User: The target is the Fervidolysin-like N-terminal prodomain domain-containing protein from unclassified Zetaproteobacteria.

Target sequence: MLSAGTSGKQFEANQLLVQFSADIPATKARAAIIAQGGRVVREIKAMQVYHVLLPVGNSLMDELERYRRIRGVIFAEASYRRPVRNSNVRE

Starting nanobody, numbered sequentially: DVQLVESGGGLVQPGGSLRLSCAASESISSRGYMAWYRQGPGEQRELVAVIIGLDNTYYADSVKGRFTISRDNAKNMVYLLMSNLRPEDTAVYYCNRLFGSPWGQGTQVTVSS

Reply: All structures and binding effects here are computed predictions, not measurements.

User: Is the nanobody predicted to bind better with tyrosine in place of Arg31, arginine in place of Gly53, and phenylalanine in place of both Tyr58 and Leu98? Tyr58 rests on target Ala46 and Met47, Leu98 on target Ile44.

Reply: No, predicted binding is worse. No reliable pose emerges, so the cause is unclear.

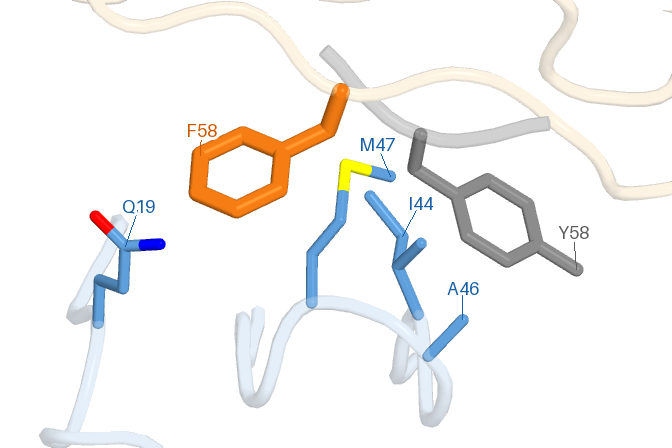
Phenylalanine (orange) replaces Tyr58 (gray) near target Ala46 and Met47 (blue). Only one of the repeated predictions is pictured each time, with dashes for its possible hydrogen bonds; the text goes by what most predictions agree on, which may be fewer bonds.

User: Tryptophan in place of Thr57, which grazes target Met47, and valine in place of Ser101, which lacks steady contact: good idea or bad?

Reply: Bad idea; predicted binding drops. The pose is uncertain, so even peripheral positions may matter.

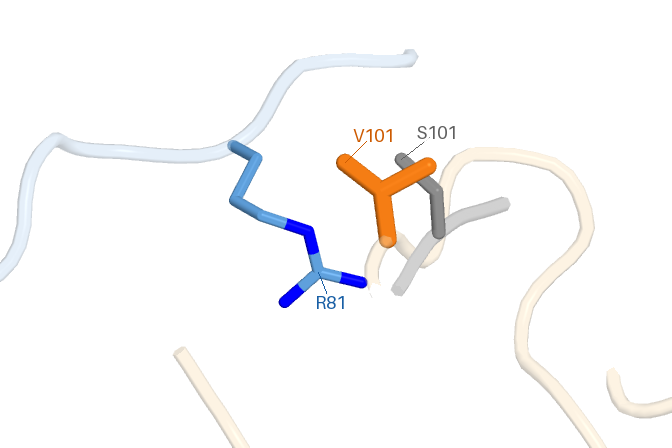
Valine replaces Ser101 near target Arg81, overlaid on the earlier pose.

User: Is isoleucine in place of Tyr58, with tryptophan in place of Phe99, an upgrade? Phe99 lies against target Leu17, Arg42, Ile44 and His51.

Reply: No, a predicted downgrade, without a dependable pose. Two contacting rings change at once, so neither can be blamed alone.

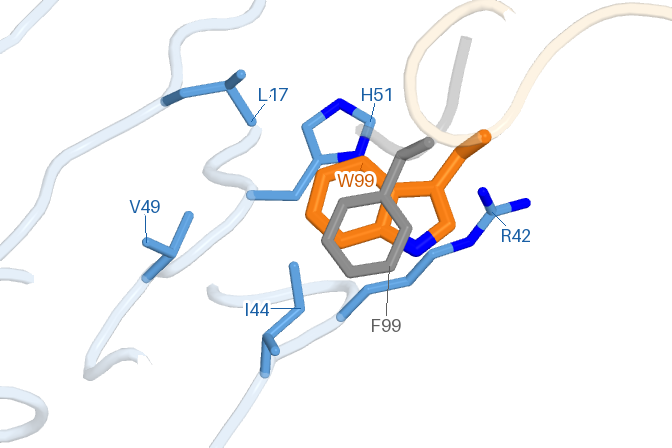
Tryptophan replaces Phe99 near target Leu17, Arg42 and His51.

User: Does predicted binding improve with asparagine in place of Gly32, isoleucine in place of Val50, glutamine in place of Arg97 and proline in place of Phe99? Val50 touches target Met47; Arg97 brushes target Tyr80.

Reply: No, it is modelled as worse, with the pose unresolved. Proline may offer too little surface to replace the aromatic ring.

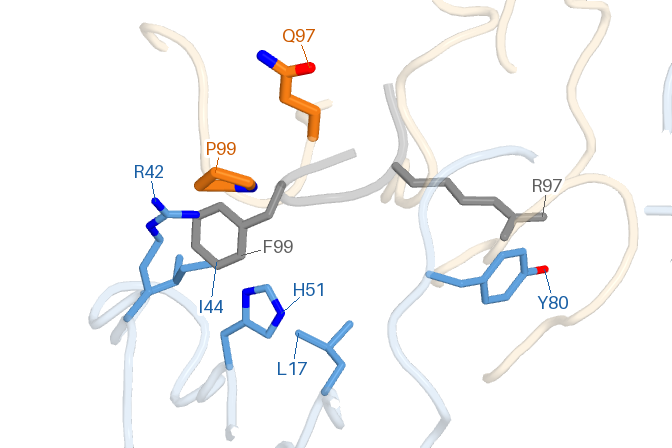
Proline and glutamine replace Phe99 and Arg97 near target Leu17 and Tyr80.

User: Good idea or bad: leucine in place of Thr57, proline in place of Leu98, arginine in place of Phe99 and threonine in place of Ser101?

Reply: Bad; expected affinity falls, and no clear pose forms. Both CDR3 residues touching target Ile44 change, perhaps costing hydrophobic contact.

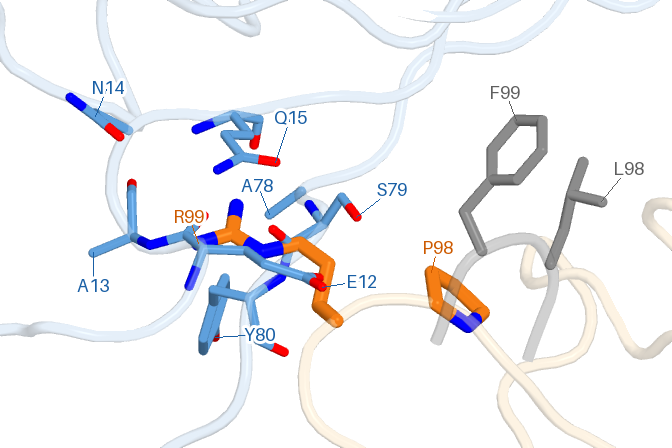
Arginine and proline replace Phe99 and Leu98, overlaid on the earlier pose near target Gln15 and Tyr80.

User: Is leucine in place of Tyr58 an upgrade, alongside alanine in place of Pro102, which has no steady contact?

Reply: No, a computed downgrade. Placement is uncertain, though leucine may cover target Ala46 and Met47 less well.

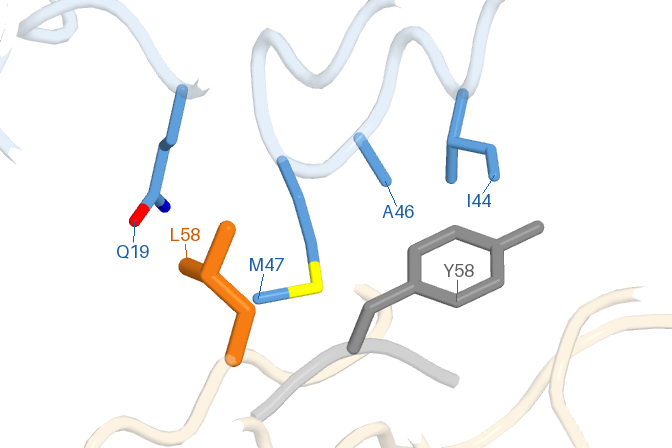
Leucine replaces Tyr58 near target Ala46 and Met47.

User: Is modelled binding better with lysine in place of Tyr58 and valine in place of Leu98?

Reply: No, the prediction is worse and the pose doubtful. Lysine brings charge to a nonpolar patch, and valine may fall short of target Ile44.

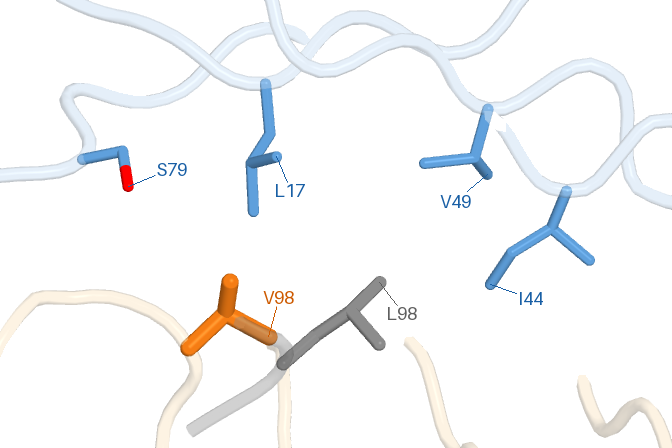
Valine replaces Leu98 near target Ile44, overlaid on the earlier pose.

User: Glutamine in place of Tyr33 and histidine in place of Phe99, both touching target Leu17: good idea or bad?

Reply: Bad; modelled binding drops, with no settled pose. More polar side chains plausibly suit that leucine poorly.

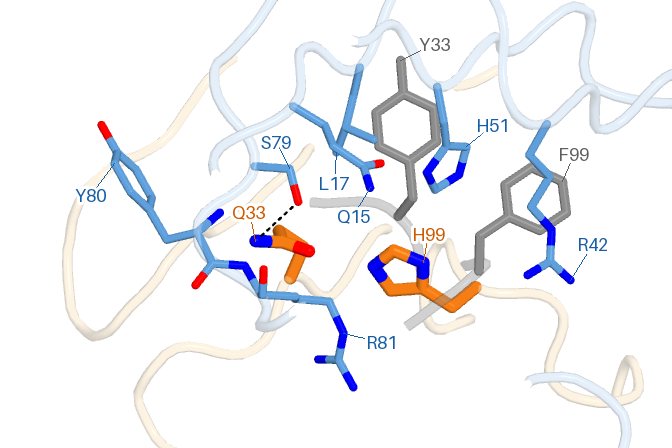
Histidine and glutamine replace Phe99 and Tyr33 near target Leu17 and His51.

User: Is phenylalanine in place of Tyr58, with arginine in place of Ser101, an upgrade?

Reply: No, a predicted downgrade. Without a trustworthy pose, the lost hydroxyl and the added charge are both suspects.

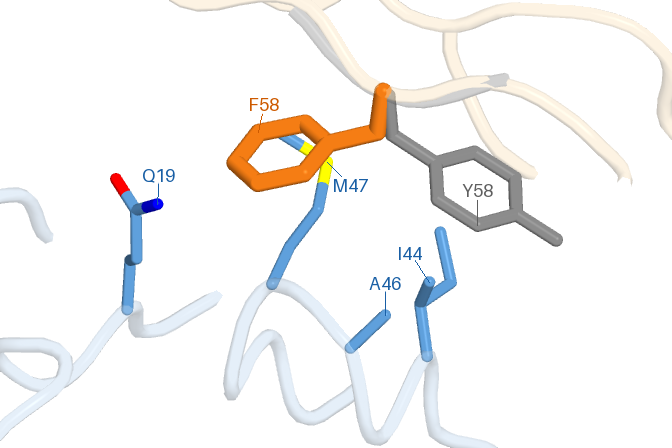
Phenylalanine replaces Tyr58 near target Ala46 and Met47, overlaid on the earlier pose.

User: Is it predicted to bind better with serine in place of Gly32, threonine in place of Ile52, aspartate in place of Gly53 and glycine in place of Phe99? Ile52 contacts target Met47 and Phe75.

Reply: No, computed binding is worse and the pose undefined. Stripping nonpolar surface from positions 52 and 99 is a plausible cause.

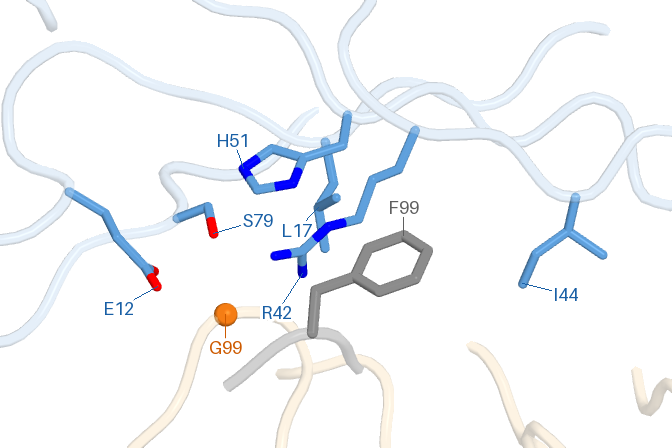
Glycine replaces Phe99 near target Leu17 and Ile44, overlaid on the earlier pose.

User: Threonine in place of Asn56, which hydrogen-bonds to target Gln19, and tyrosine in place of Phe99: good idea or bad?

Reply: Bad; predicted affinity falls. No firm pose explains why, and the starting sequence remains the working design.

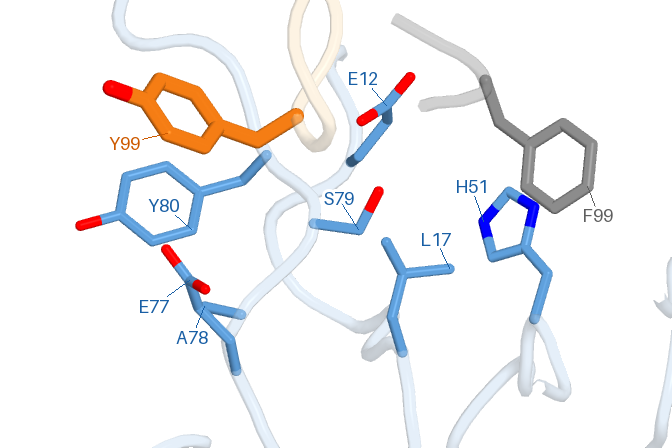
Tyrosine replaces Phe99 near target Leu17 and His51, overlaid on the earlier pose.

User: Is aspartate in place of Gly32, with phenylalanine in place of Tyr33, an upgrade? Gly32 has no steady contact; Tyr33 touches target Leu17.

Reply: Yes, a large predicted upgrade, and this becomes the working design. Phe33 contacts target Leu17, Val18, Gln19, Val49, Phe75 and Glu77. Asp32 rests on target Phe75 and makes a backbone hydrogen bond to Glu77, despite their like charges. Binder Ile52 gains target Gln19, while binder Leu47 leaves target Ile44. Without its hydroxyl, the ring probably settles deeper against the target's strands, though either edit could contribute.

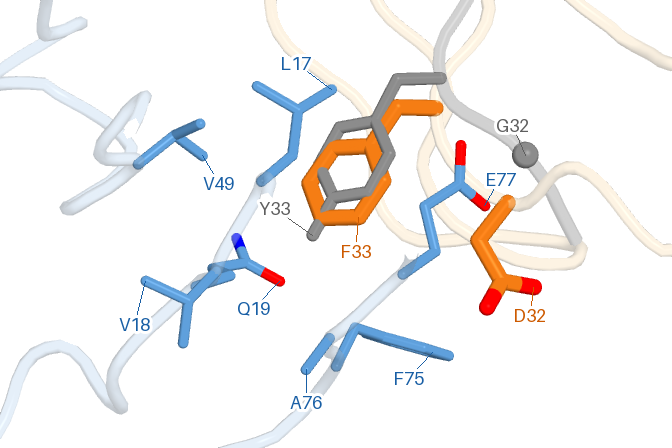
Phenylalanine and aspartate replace Tyr33 and Gly32 near target Leu17, Phe75 and Glu77.

User: Does computed binding improve with tyrosine in place of Phe33 and isoleucine in place of Ser30, which skims target Glu77?

Reply: No, it is predicted to be far worse, with no credible pose. Asp32 is still present, which suggests the hydroxyl is unwelcome, although Ile30 could also be responsible.

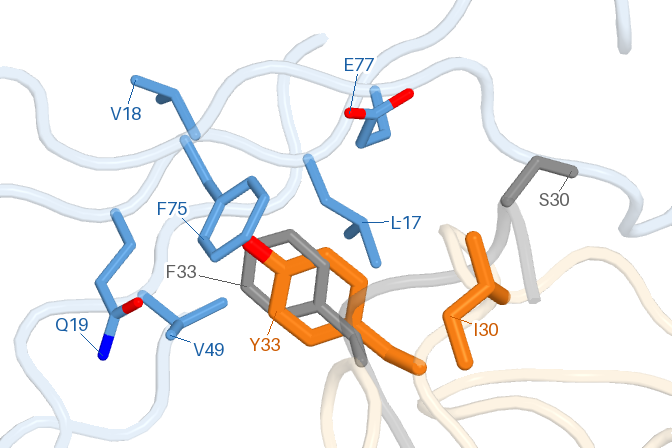
Tyrosine and isoleucine replace Phe33 and Ser30 near target Leu17, Val49 and Glu77.

User: Good idea or bad: leucine in place of Ile28, phenylalanine in place of Arg31, tryptophan in place of Phe99 and glutamate in place of Ser101? Of these, only Phe99 has substantial contact.

Reply: Good idea; predicted affinity rises, and all four join the working design. Trp99 keeps target Leu17, Arg42, Ile44 and His51 and adds Glu43 and Val49. Glu101 grazes target Arg82, Phe31 grazes target Glu77, and Leu28 has no steady contact. The larger ring may fill its site better, but it lost earlier alongside Ile58, so context seems to matter.

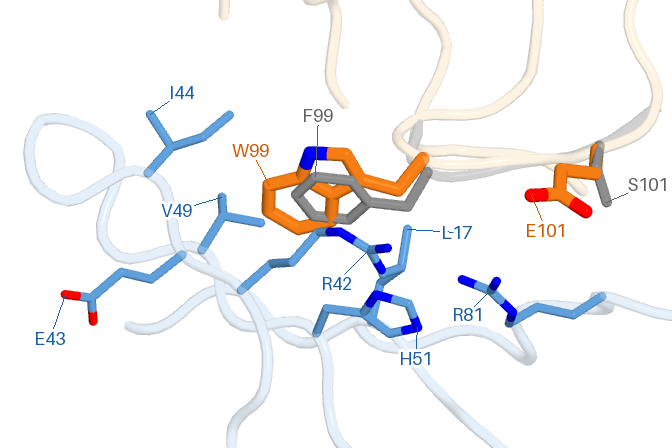
Tryptophan and glutamate replace Phe99 and Ser101 near target Ile44, Val49 and Arg81, with the old binder overlaid on the new pose.

User: Is it an upgrade to put aspartate in place of Ser30, threonine in place of Asp32, and leucine in place of both Phe33 and Ile52?

Reply: No, a large predicted downgrade, and the pose shifts. Asp30 forms a salt bridge with target Lys9 and, like Phe31, contacts target Tyr80. Thr32 adds a hydrogen bond to target Glu77, and Leu52 keeps its predecessor's partners. But Leu33 retains only target Leu17 and Phe75, and Asn56 loses its bond to target Gln19. The new polar contacts apparently cannot offset these losses.

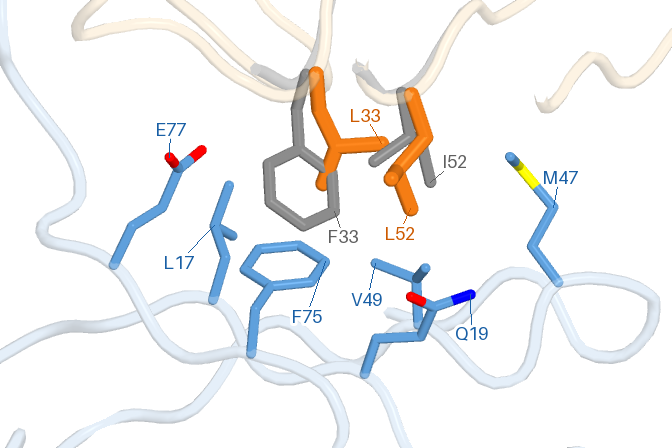
Leucines replace Phe33 and Ile52 near target Leu17, Met47 and Phe75, with the old binder overlaid on the new pose.

User: Is predicted binding better with lysine in place of both Ser30 and Arg97, valine in place of Ile52 and tyrosine in place of Glu101? Ile52 touches target Gln19, Met47 and Phe75; the others make glancing contact.

Reply: No, modelled binding is far worse, and the pose is unreliable. Added positive charge might clash with target Lys9 or Arg82, but that is speculative.

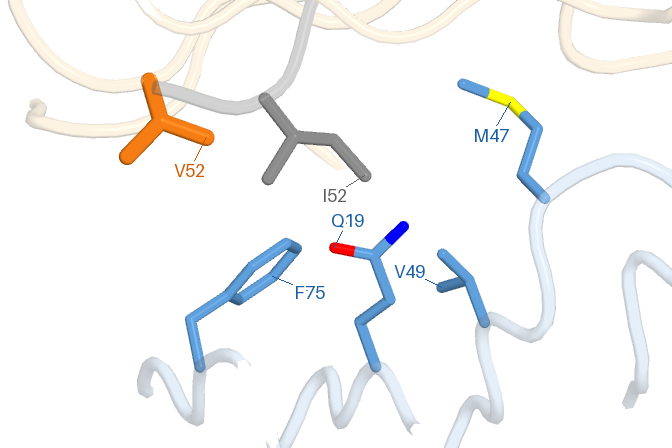
Valine replaces Ile52 near target Gln19, Met47 and Phe75.

User: Valine in place of Ile52 and serine in place of Asn56, the partner of target Gln19: good idea or bad?

Reply: Good idea; expected affinity rises, and both enter the working design. Val52 still touches target Gln19, Met47 and Phe75, and Ser56 preserves the hydrogen bond. These unchanged contacts don't explain the gain, but valine alone seems unlikely to account for the previous variant's loss.

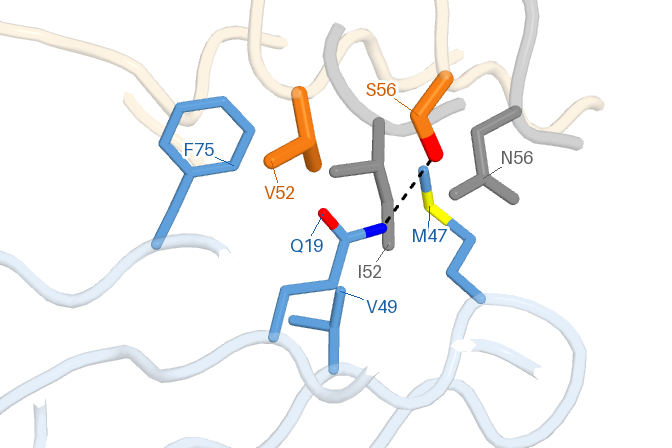
Valine and serine replace Ile52 and Asn56 near target Gln19 and Met47.

User: Is threonine in place of Val52 an upgrade, with tyrosine in place of Gly53, which brushes target Phe75?

Reply: No, a large computed downgrade, with no convincing pose. Threonine puts a hydroxyl beside nonpolar target Met47 and Phe75, and tyrosine may crowd the loop.

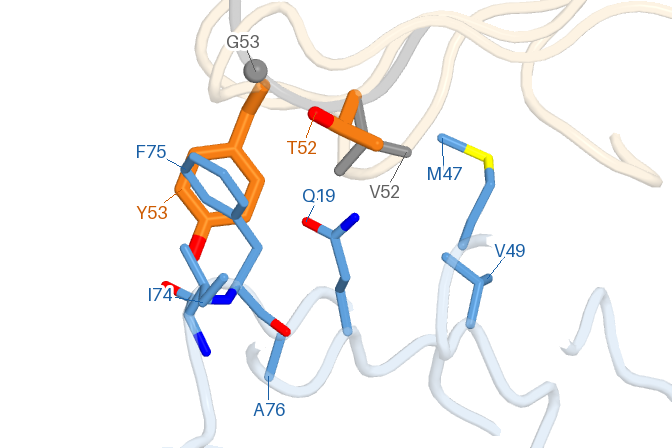
Threonine and tyrosine replace Val52 and Gly53 near target Met47 and Phe75, overlaid on the earlier pose.

User: Which design is best overall, and what does this target want?

Reply: The best carries Leu28, Phe31, Asp32, Phe33, Val52, Ser56, Trp99 and Glu101. It has a confident modelled interface and is predicted to bind far better than the start.

Final sequence: DVQLVESGGGLVQPGGSLRLSCAASESLSSFDFMAWYRQGPGEQRELVAVIVGLDSTYYADSVKGRFTISRDNAKNMVYLLMSNLRPEDTAVYYCNRLWGEPWGQGTQVTVSS

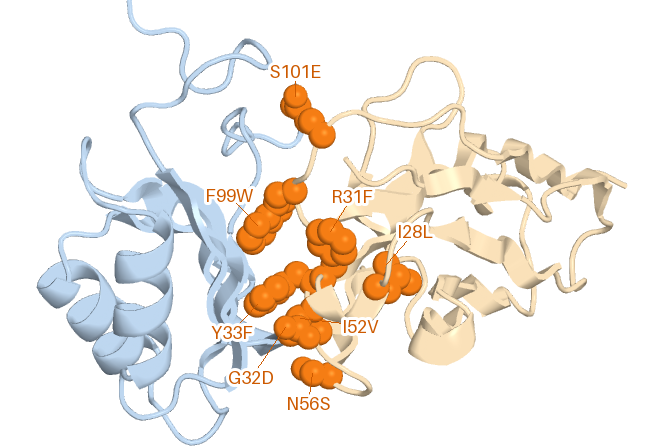
The final complex shows the target in pale blue, the binder in pale orange and changed side chains as orange spheres.

The predictions favor two aromatic anchors on the binder: Phe33 against target Leu17, Val49 and Phe75, and Trp99 against target Leu17, Arg42, Ile44 and His51. Around them, they favor nonpolar Val50 and Val52 on target Met47, Tyr58 over target Ala46 and Met47, and Leu98 on target Ile44. The polar links are small Ser56 to target Gln19 and the backbone of Asp32 to target Glu77.

They disfavor polar or smaller side chains at binder positions 33 and 99, threonine at 52, and replacing Ser30, Gly53, Tyr58 or Leu98. Every variant combines edits, so these preferences are inferences rather than isolated effects.